A binder for this site on shikimate kinase faces a problem of mixed chemistry. The target's helices present leucine, isoleucine and phenylalanine side chains right beside glutamine, serine, glutamate and lysine. Covering the nonpolar groups is generally favorable, but any polar group that loses its water along the way needs a new partner.

The target sequence is: MSKILLGFMGAGKTTVGRLLDPNFHDMDELIVNQIGMSINDFFAQEGEEAFRKIETATLESLLANQAKIISPGGGIVVNPHNRDLLEKNPYNIYLRVDFDTLYKRIENDLAMQRPLYLNNTREEFKKIFEARLPIYEKIATHIIDVAGKTPEEIAEIIRCL

The starting design, a minibinder of 63 residues, is: QAKLLLANMSDSEIIVAYIALRAKIRFRNGFGKTIDLSALSEEEKELYKEFKKRYEEIKKRRQ

All structures here are computed, and each verdict rests on a prediction about the interface rather than on a measured affinity.

The starting binder lays its second helix across the site, with further contacts from the following loop and the third helix. Every substitution is in the binder, and each mutant is made from, and compared with, the best design so far.

The substitution p.Ile15Met, in the second helix, is expected to reduce affinity. Binder Ile15 rests against target Phe42 and Glu46, whereas methionine keeps Glu46 and loses the aromatic ring. A branched, less flexible side chain probably fits better beside that ring, and Ile15 stays.

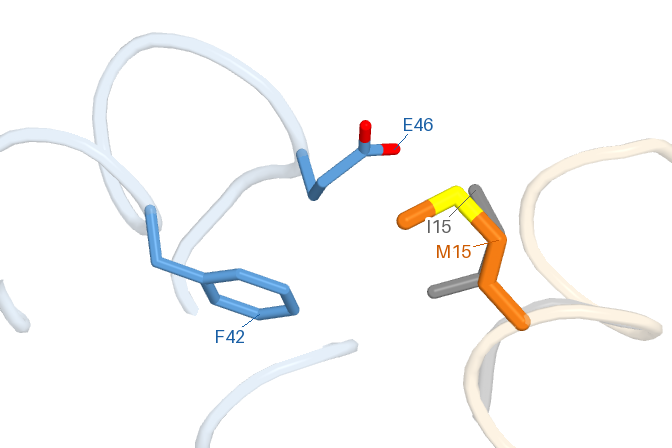
The site of p.Ile15Met, with the old side chain in gray, the new one in orange, and target Phe42 and Glu46 in blue. The close-ups each come from a single predicted structure, whose polar contacts are dashed; the description keeps to bonds found in a majority of the models.

Further along the helix, p.Ala20Trp is expected to reduce affinity greatly. Binder Ala20 only grazes target Ala57, and with tryptophan the binder can no longer be placed on the target with confidence. A light contact need not mean spare room: the helices may approach too closely here for an indole ring.

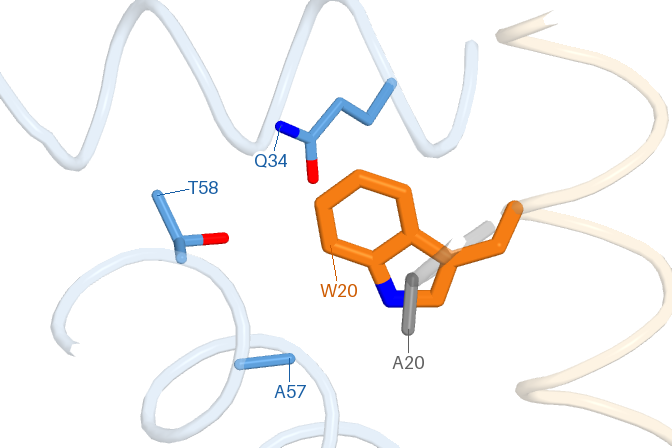
Binder p.Ala20Trp beside target Gln34, Ala57 and Thr58.

At the same position, p.Ala20Tyr brings a large expected drop in affinity. Again no reliable arrangement of the complex emerges, so there are no new contacts to interpret. Both aromatic results suggest a limit on size opposite target Ala57, and the binder keeps Ala20.

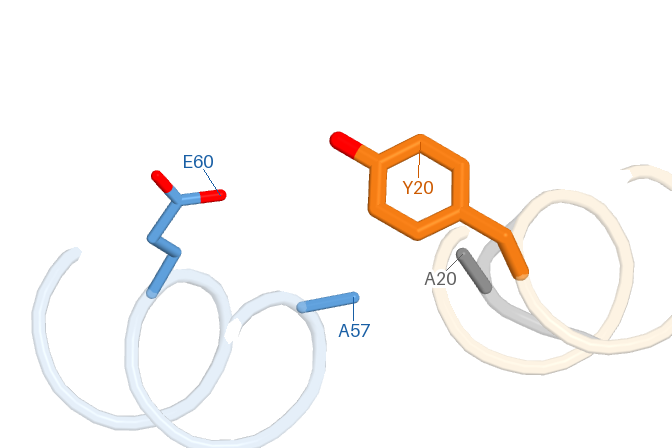
Binder p.Ala20Tyr with target Ala57 and Glu60.

With p.Arg28Thr, toward the end of the second helix, predicted affinity is about the same. Arginine and threonine each just brush target Asn65. Neither length nor charge seems to matter much at this peripheral spot, and the substitution is not carried forward.

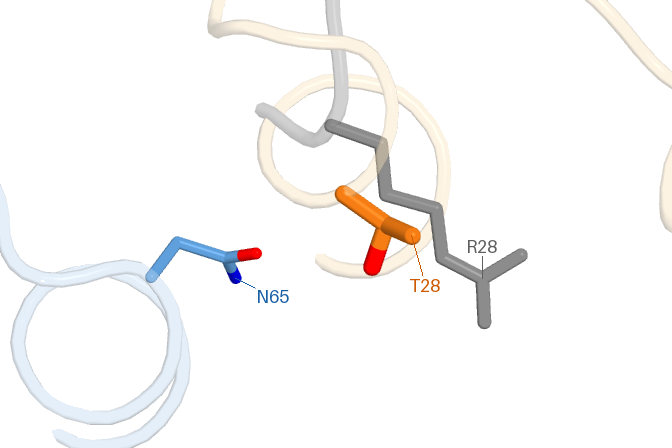
Binder p.Arg28Thr near target Asn65.

The mutant p.Arg22His is expected to have reduced affinity. From the second helix, binder Arg22 donates a hydrogen bond to the backbone of target Gln34, while histidine makes no lasting contact with the target. Histidine can also donate hydrogen bonds, but it is probably too short to span this gap. Arginine is retained.

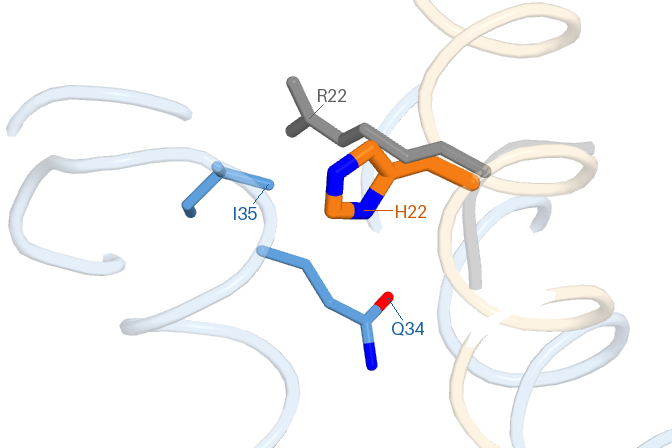
The site of p.Arg22His, showing target Gln34 and Ile35.

In the loop after the second helix, p.Phe31Trp lowers the expected affinity. Binder Phe31 lies against target Leu62, Asn65 and Ala67. Tryptophan keeps Leu62 and reaches target Leu30, but gives up the others. The larger ring apparently has to sit differently, in a way that does not repay what is lost, so phenylalanine remains.

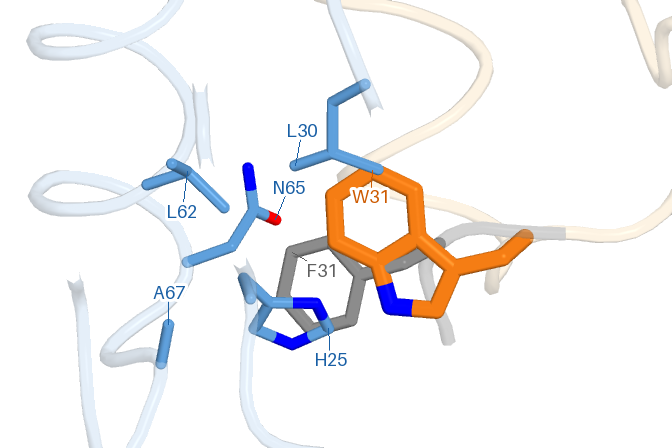
Binder p.Phe31Trp among target His25, Leu30, Leu62, Asn65 and Ala67.

Near the start of the second helix, p.Ser12Thr is expected to enhance affinity. Serine only skims target Glu46 and Ala50, whereas threonine forms a hydrogen bond to Glu46. Both carry a hydroxyl, so the added methyl group may help by holding it toward the carboxylate. Although binder Phe27 loses its contact with target Leu30, this mutant becomes the best design so far.

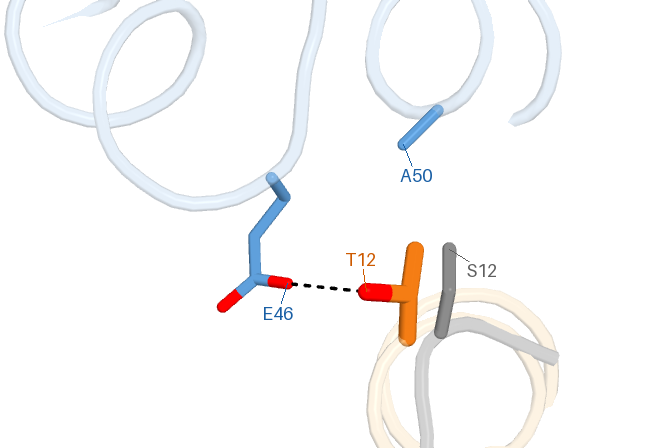
Binder p.Ser12Thr next to target Glu46 and Ala50.

In the third helix, p.Arg62Gln is expected to reduce affinity. The salt bridge from binder Arg62 to target Glu46 gives way to a hydrogen bond from a neutral amide. Because the partner is unchanged, the result suggests that the positive charge itself is useful. Arg62 stays.

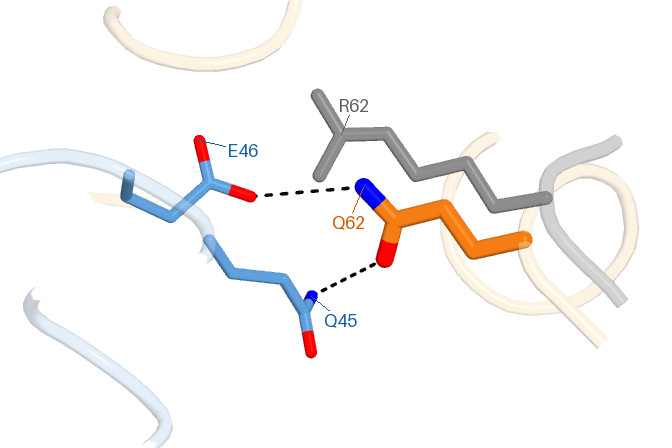
Binder p.Arg62Gln with target Gln45 and Glu46.

For p.Ile19Asn, in the middle of the second helix, the predicted loss of affinity is large. Binder Ile19 nestles among target Gln34, Ile35 and Ile54. Asparagine still meets Ile54, and its backbone hydrogen-bonds to Gln34, but the packing against Gln34 and Ile35 is gone. Binder Phe27 regains target Leu30 without rescuing the mutant. Placing an amide among isoleucines probably costs more in lost hydration than it returns.

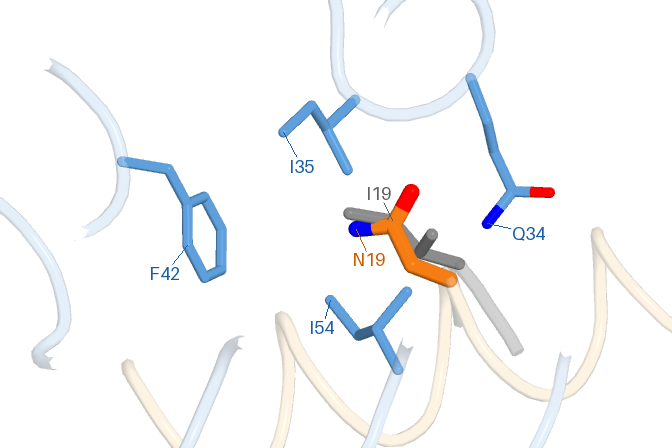
The site of p.Ile19Asn, with target Gln34, Ile35, Phe42 and Ile54.

Together, p.Lys24Glu, p.Arg26Asn and p.Phe27Met, all in the second helix, are expected to reduce affinity. Binder Glu24 hydrogen-bonds to target Ser61, which lysine hardly reaches. Binder position 26 only grazes the target before and after, and Met27 keeps the phenylalanine's contacts with target Thr58, Ser61 and Leu62. Meanwhile binder Phe31 trades target Leu62, Asn65 and Ala67 for Leu30. That shift may outweigh the new hydrogen bond, but no single substitution can be blamed, and none is kept.

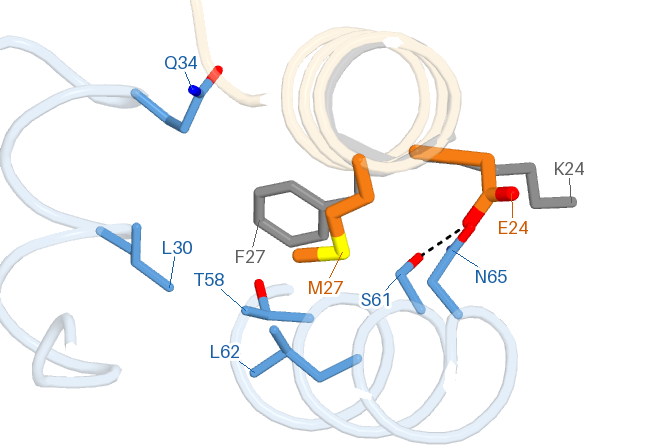
Binder p.Phe27Met and p.Lys24Glu with target Leu30, Gln34, Thr58, Ser61, Leu62 and Asn65.

The substitution p.Arg62Glu is expected to reduce affinity sharply. The salt bridge to target Glu46 disappears, the new glutamate finds no stable partner, and the binder sits differently on the target. Repulsion between carboxylates is a likely cause, consistent with the order at binder position 62: positive ahead of neutral, and neutral ahead of negative.

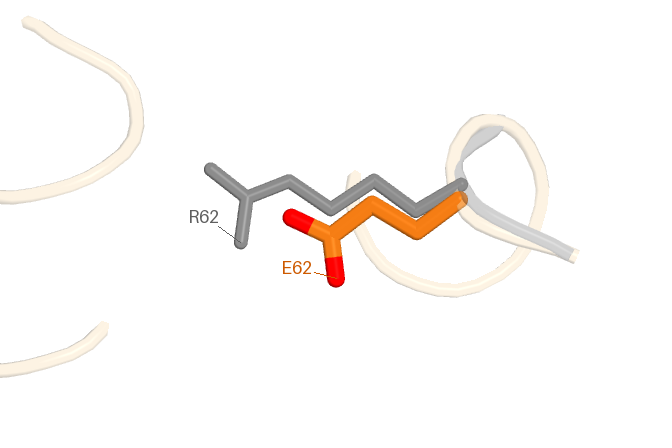
The site of p.Arg62Glu, with the old binder laid onto the new pose and no target residue close enough to draw.

Back in the second helix, p.Val16Ala lowers predicted affinity. Binder Val16 fits against target Ala50, Lys53 and Ile54, and alanine no longer reaches Ile54. New packing appears elsewhere, from binder Thr12 to target Glu46 and from binder Ala23 to target Gln34, but it seems not to replace the missing nonpolar contact. Valine is kept.

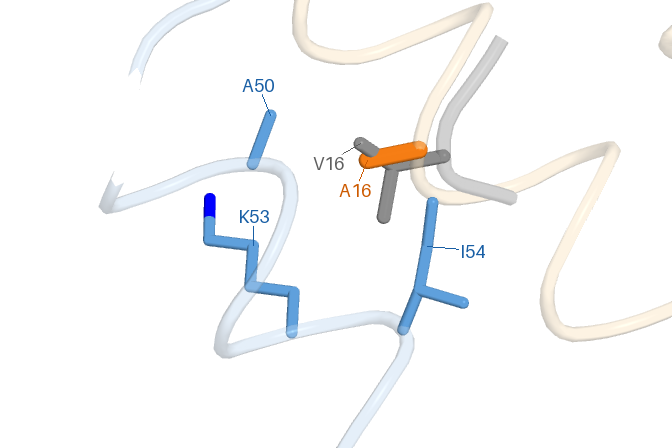
Binder p.Val16Ala opposite target Ala50, Lys53 and Ile54.

On the same helical face, p.Ala23Ile is expected to enhance affinity. Alanine scarcely reaches target Gln34, while isoleucine presses against both Gln34 and Thr58, probably filling an empty space. The neighbors adjust: binder Arg22 loses its hydrogen bond to the backbone of target Gln34, and binder Phe27 exchanges target Thr58 for Leu30. Ile23 joins Thr12 in the best design so far.

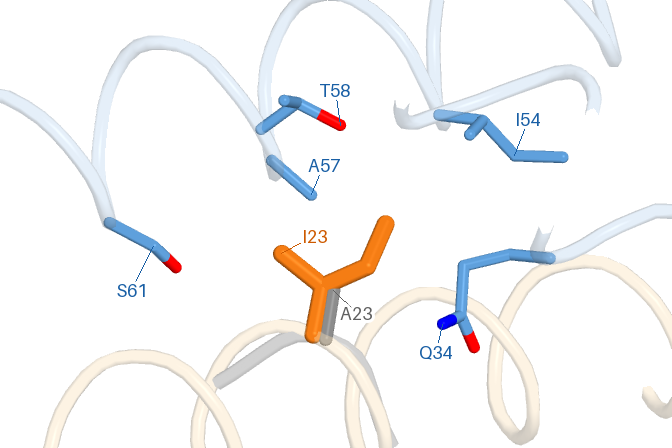
Binder p.Ala23Ile with target Gln34, Ile54, Ala57, Thr58 and Ser61.

One turn along, p.Phe27His reduces the expected affinity. Phenylalanine covers target Leu30, Ser61 and Leu62, but histidine holds no persistent contact, and new packing of binder Arg26 against target Gln34 does not compensate. The polar imidazole is probably a poor match for the leucines, and the mutant is set aside.

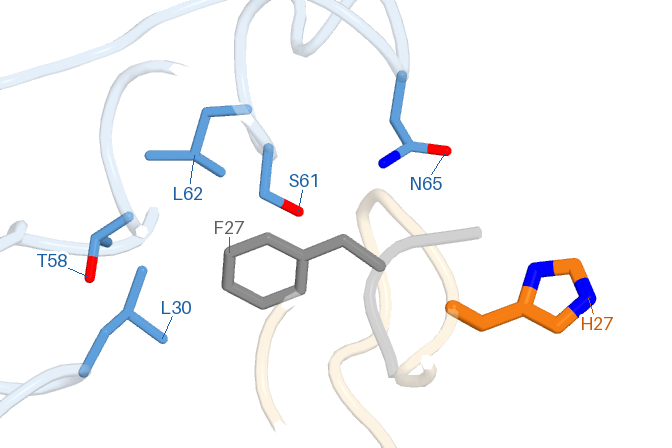
The site of p.Phe27His, showing target Leu30, Thr58, Ser61, Leu62 and Asn65.

The loop substitution p.Ala39Asn is expected to leave affinity essentially unchanged. Neither residue engages the target, so the added amide has no evident partner across the interface. It is not adopted.

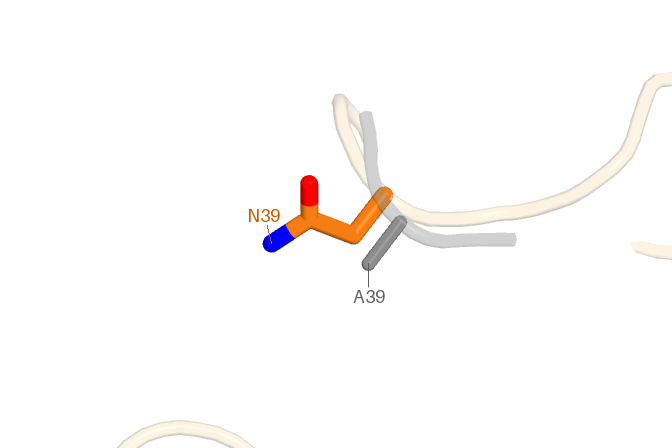
Binder p.Ala39Asn, with no target residue near enough to draw.

The combination of p.Phe27Ala, p.Lys33Pro and p.Lys52Glu is expected to enhance affinity. Binder Ala27 keeps target Ser61 but lets go of Leu30 and Leu62. Binder Phe31 gains target Leu30 while leaving Asn65 and Ala67, and binder Ile19 picks up packing against target Gln34. Binder positions 33, in the loop, and 52, in the third helix, have no regular contact with the target before or after.

These contacts do not readily explain the gain. Proline may stiffen the loop, the smaller side chain may let its neighbors settle, or the shift in net charge may matter. None is tested alone, and all three pass into the best design so far.

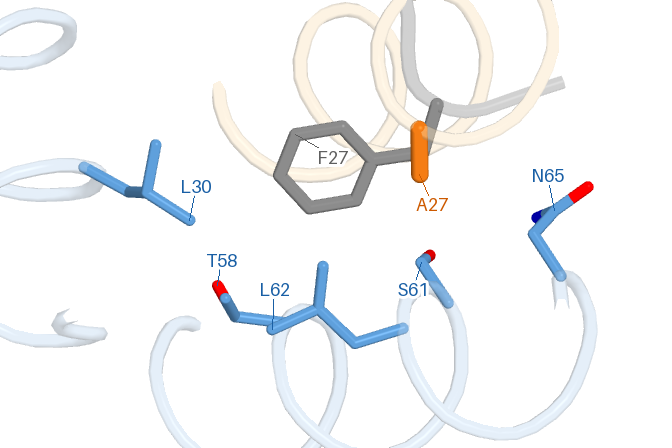
Binder p.Phe27Ala with target Leu30, Thr58, Ser61, Leu62 and Asn65.

A mutant carrying p.Gly32Pro and p.Thr34Lys in the loop and p.Lys49Glu in the third helix has about the same predicted affinity. None of these positions engages the target in either form, although binder Arg26 comes to rest against target Gln34. Adding proline and glutamate away from the interface is thus no general recipe, and these substitutions are dropped.

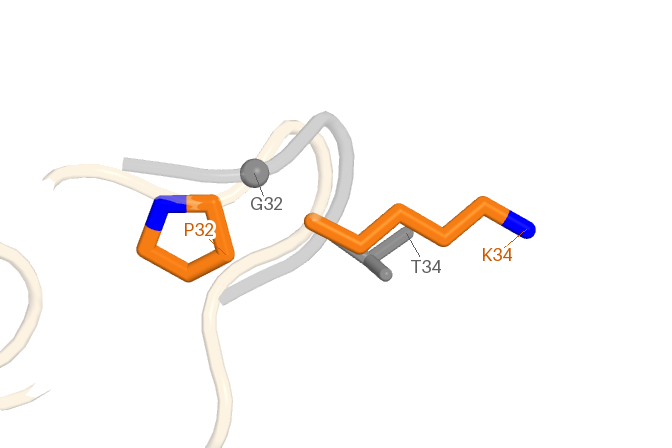
Binder p.Gly32Pro and p.Thr34Lys, with no target residue within drawing range.

Combining p.Ile19Val, p.Arg22Tyr and p.Phe31Gln is expected to reduce affinity greatly. Binder Val19 retains the isoleucine's partners, target Gln34, Ile35 and Ile54. Binder Arg22, by now hydrogen-bonded to target Gln34 again, gives way to a tyrosine that merely leans on it. Binder Phe31 covers target His25, Leu30 and Leu62, whereas glutamine only brushes His25 and Leu30. A new hydrogen bond from binder Tyr55 to the backbone of target Gln34 does not make up the difference. Lost loop packing is a plausible cause, but the effects cannot be separated, and the set is discarded.

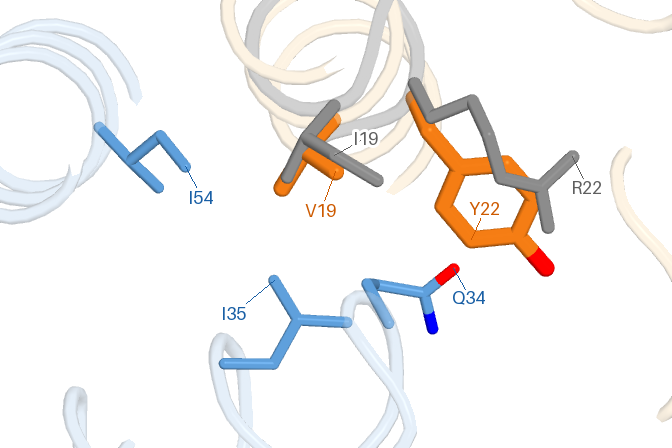
Binder p.Ile19Val and p.Arg22Tyr beside target Gln34, Ile35 and Ile54.

The best design overall carries p.Ser12Thr, p.Ala23Ile, p.Phe27Ala, p.Lys33Pro and p.Lys52Glu. Its interface is modelled with confidence, and its expected affinity is far higher than that of the starting design.

Its sequence is: QAKLLLANMSDTEIIVAYIALRIKIRARNGFGPTIDLSALSEEEKELYKEFEKRYEEIKKRRQ

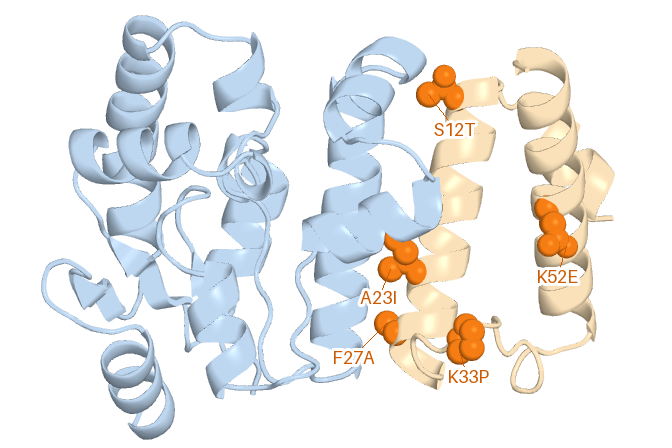
The whole final complex, with the target in pale blue, the binder in pale orange, and side chains that differ from the start as orange spheres.

Against this target, the predictions favor a stripe of branched nonpolar side chains along the binder's second helix. Binder Ile15 meets target Phe42, binder Val16 and Ile19 gather around target Ile54, and binder Ile23 reaches target Gln34 and Thr58. In the loop, binder Phe31 extends the stripe over target His25, Leu30 and Leu62. Binder position 20 does best small among the residues tried, and position 27 can be alanine, at least alongside Pro33 and Glu52.

Around that stripe, the predictions favor polar groups with the reach and charge to meet a partner: binder Thr12 and a positive Arg62 for target Glu46, and the long Arg22 for target Gln34. In the binder, they argue most strongly against bulky aromatics at position 20, a polar amide at 19 and a negative charge at 62. They also disfavor methionine at 15, alanine at 16, histidine at 22 or 27, tryptophan at 31 and neutral glutamine at 62.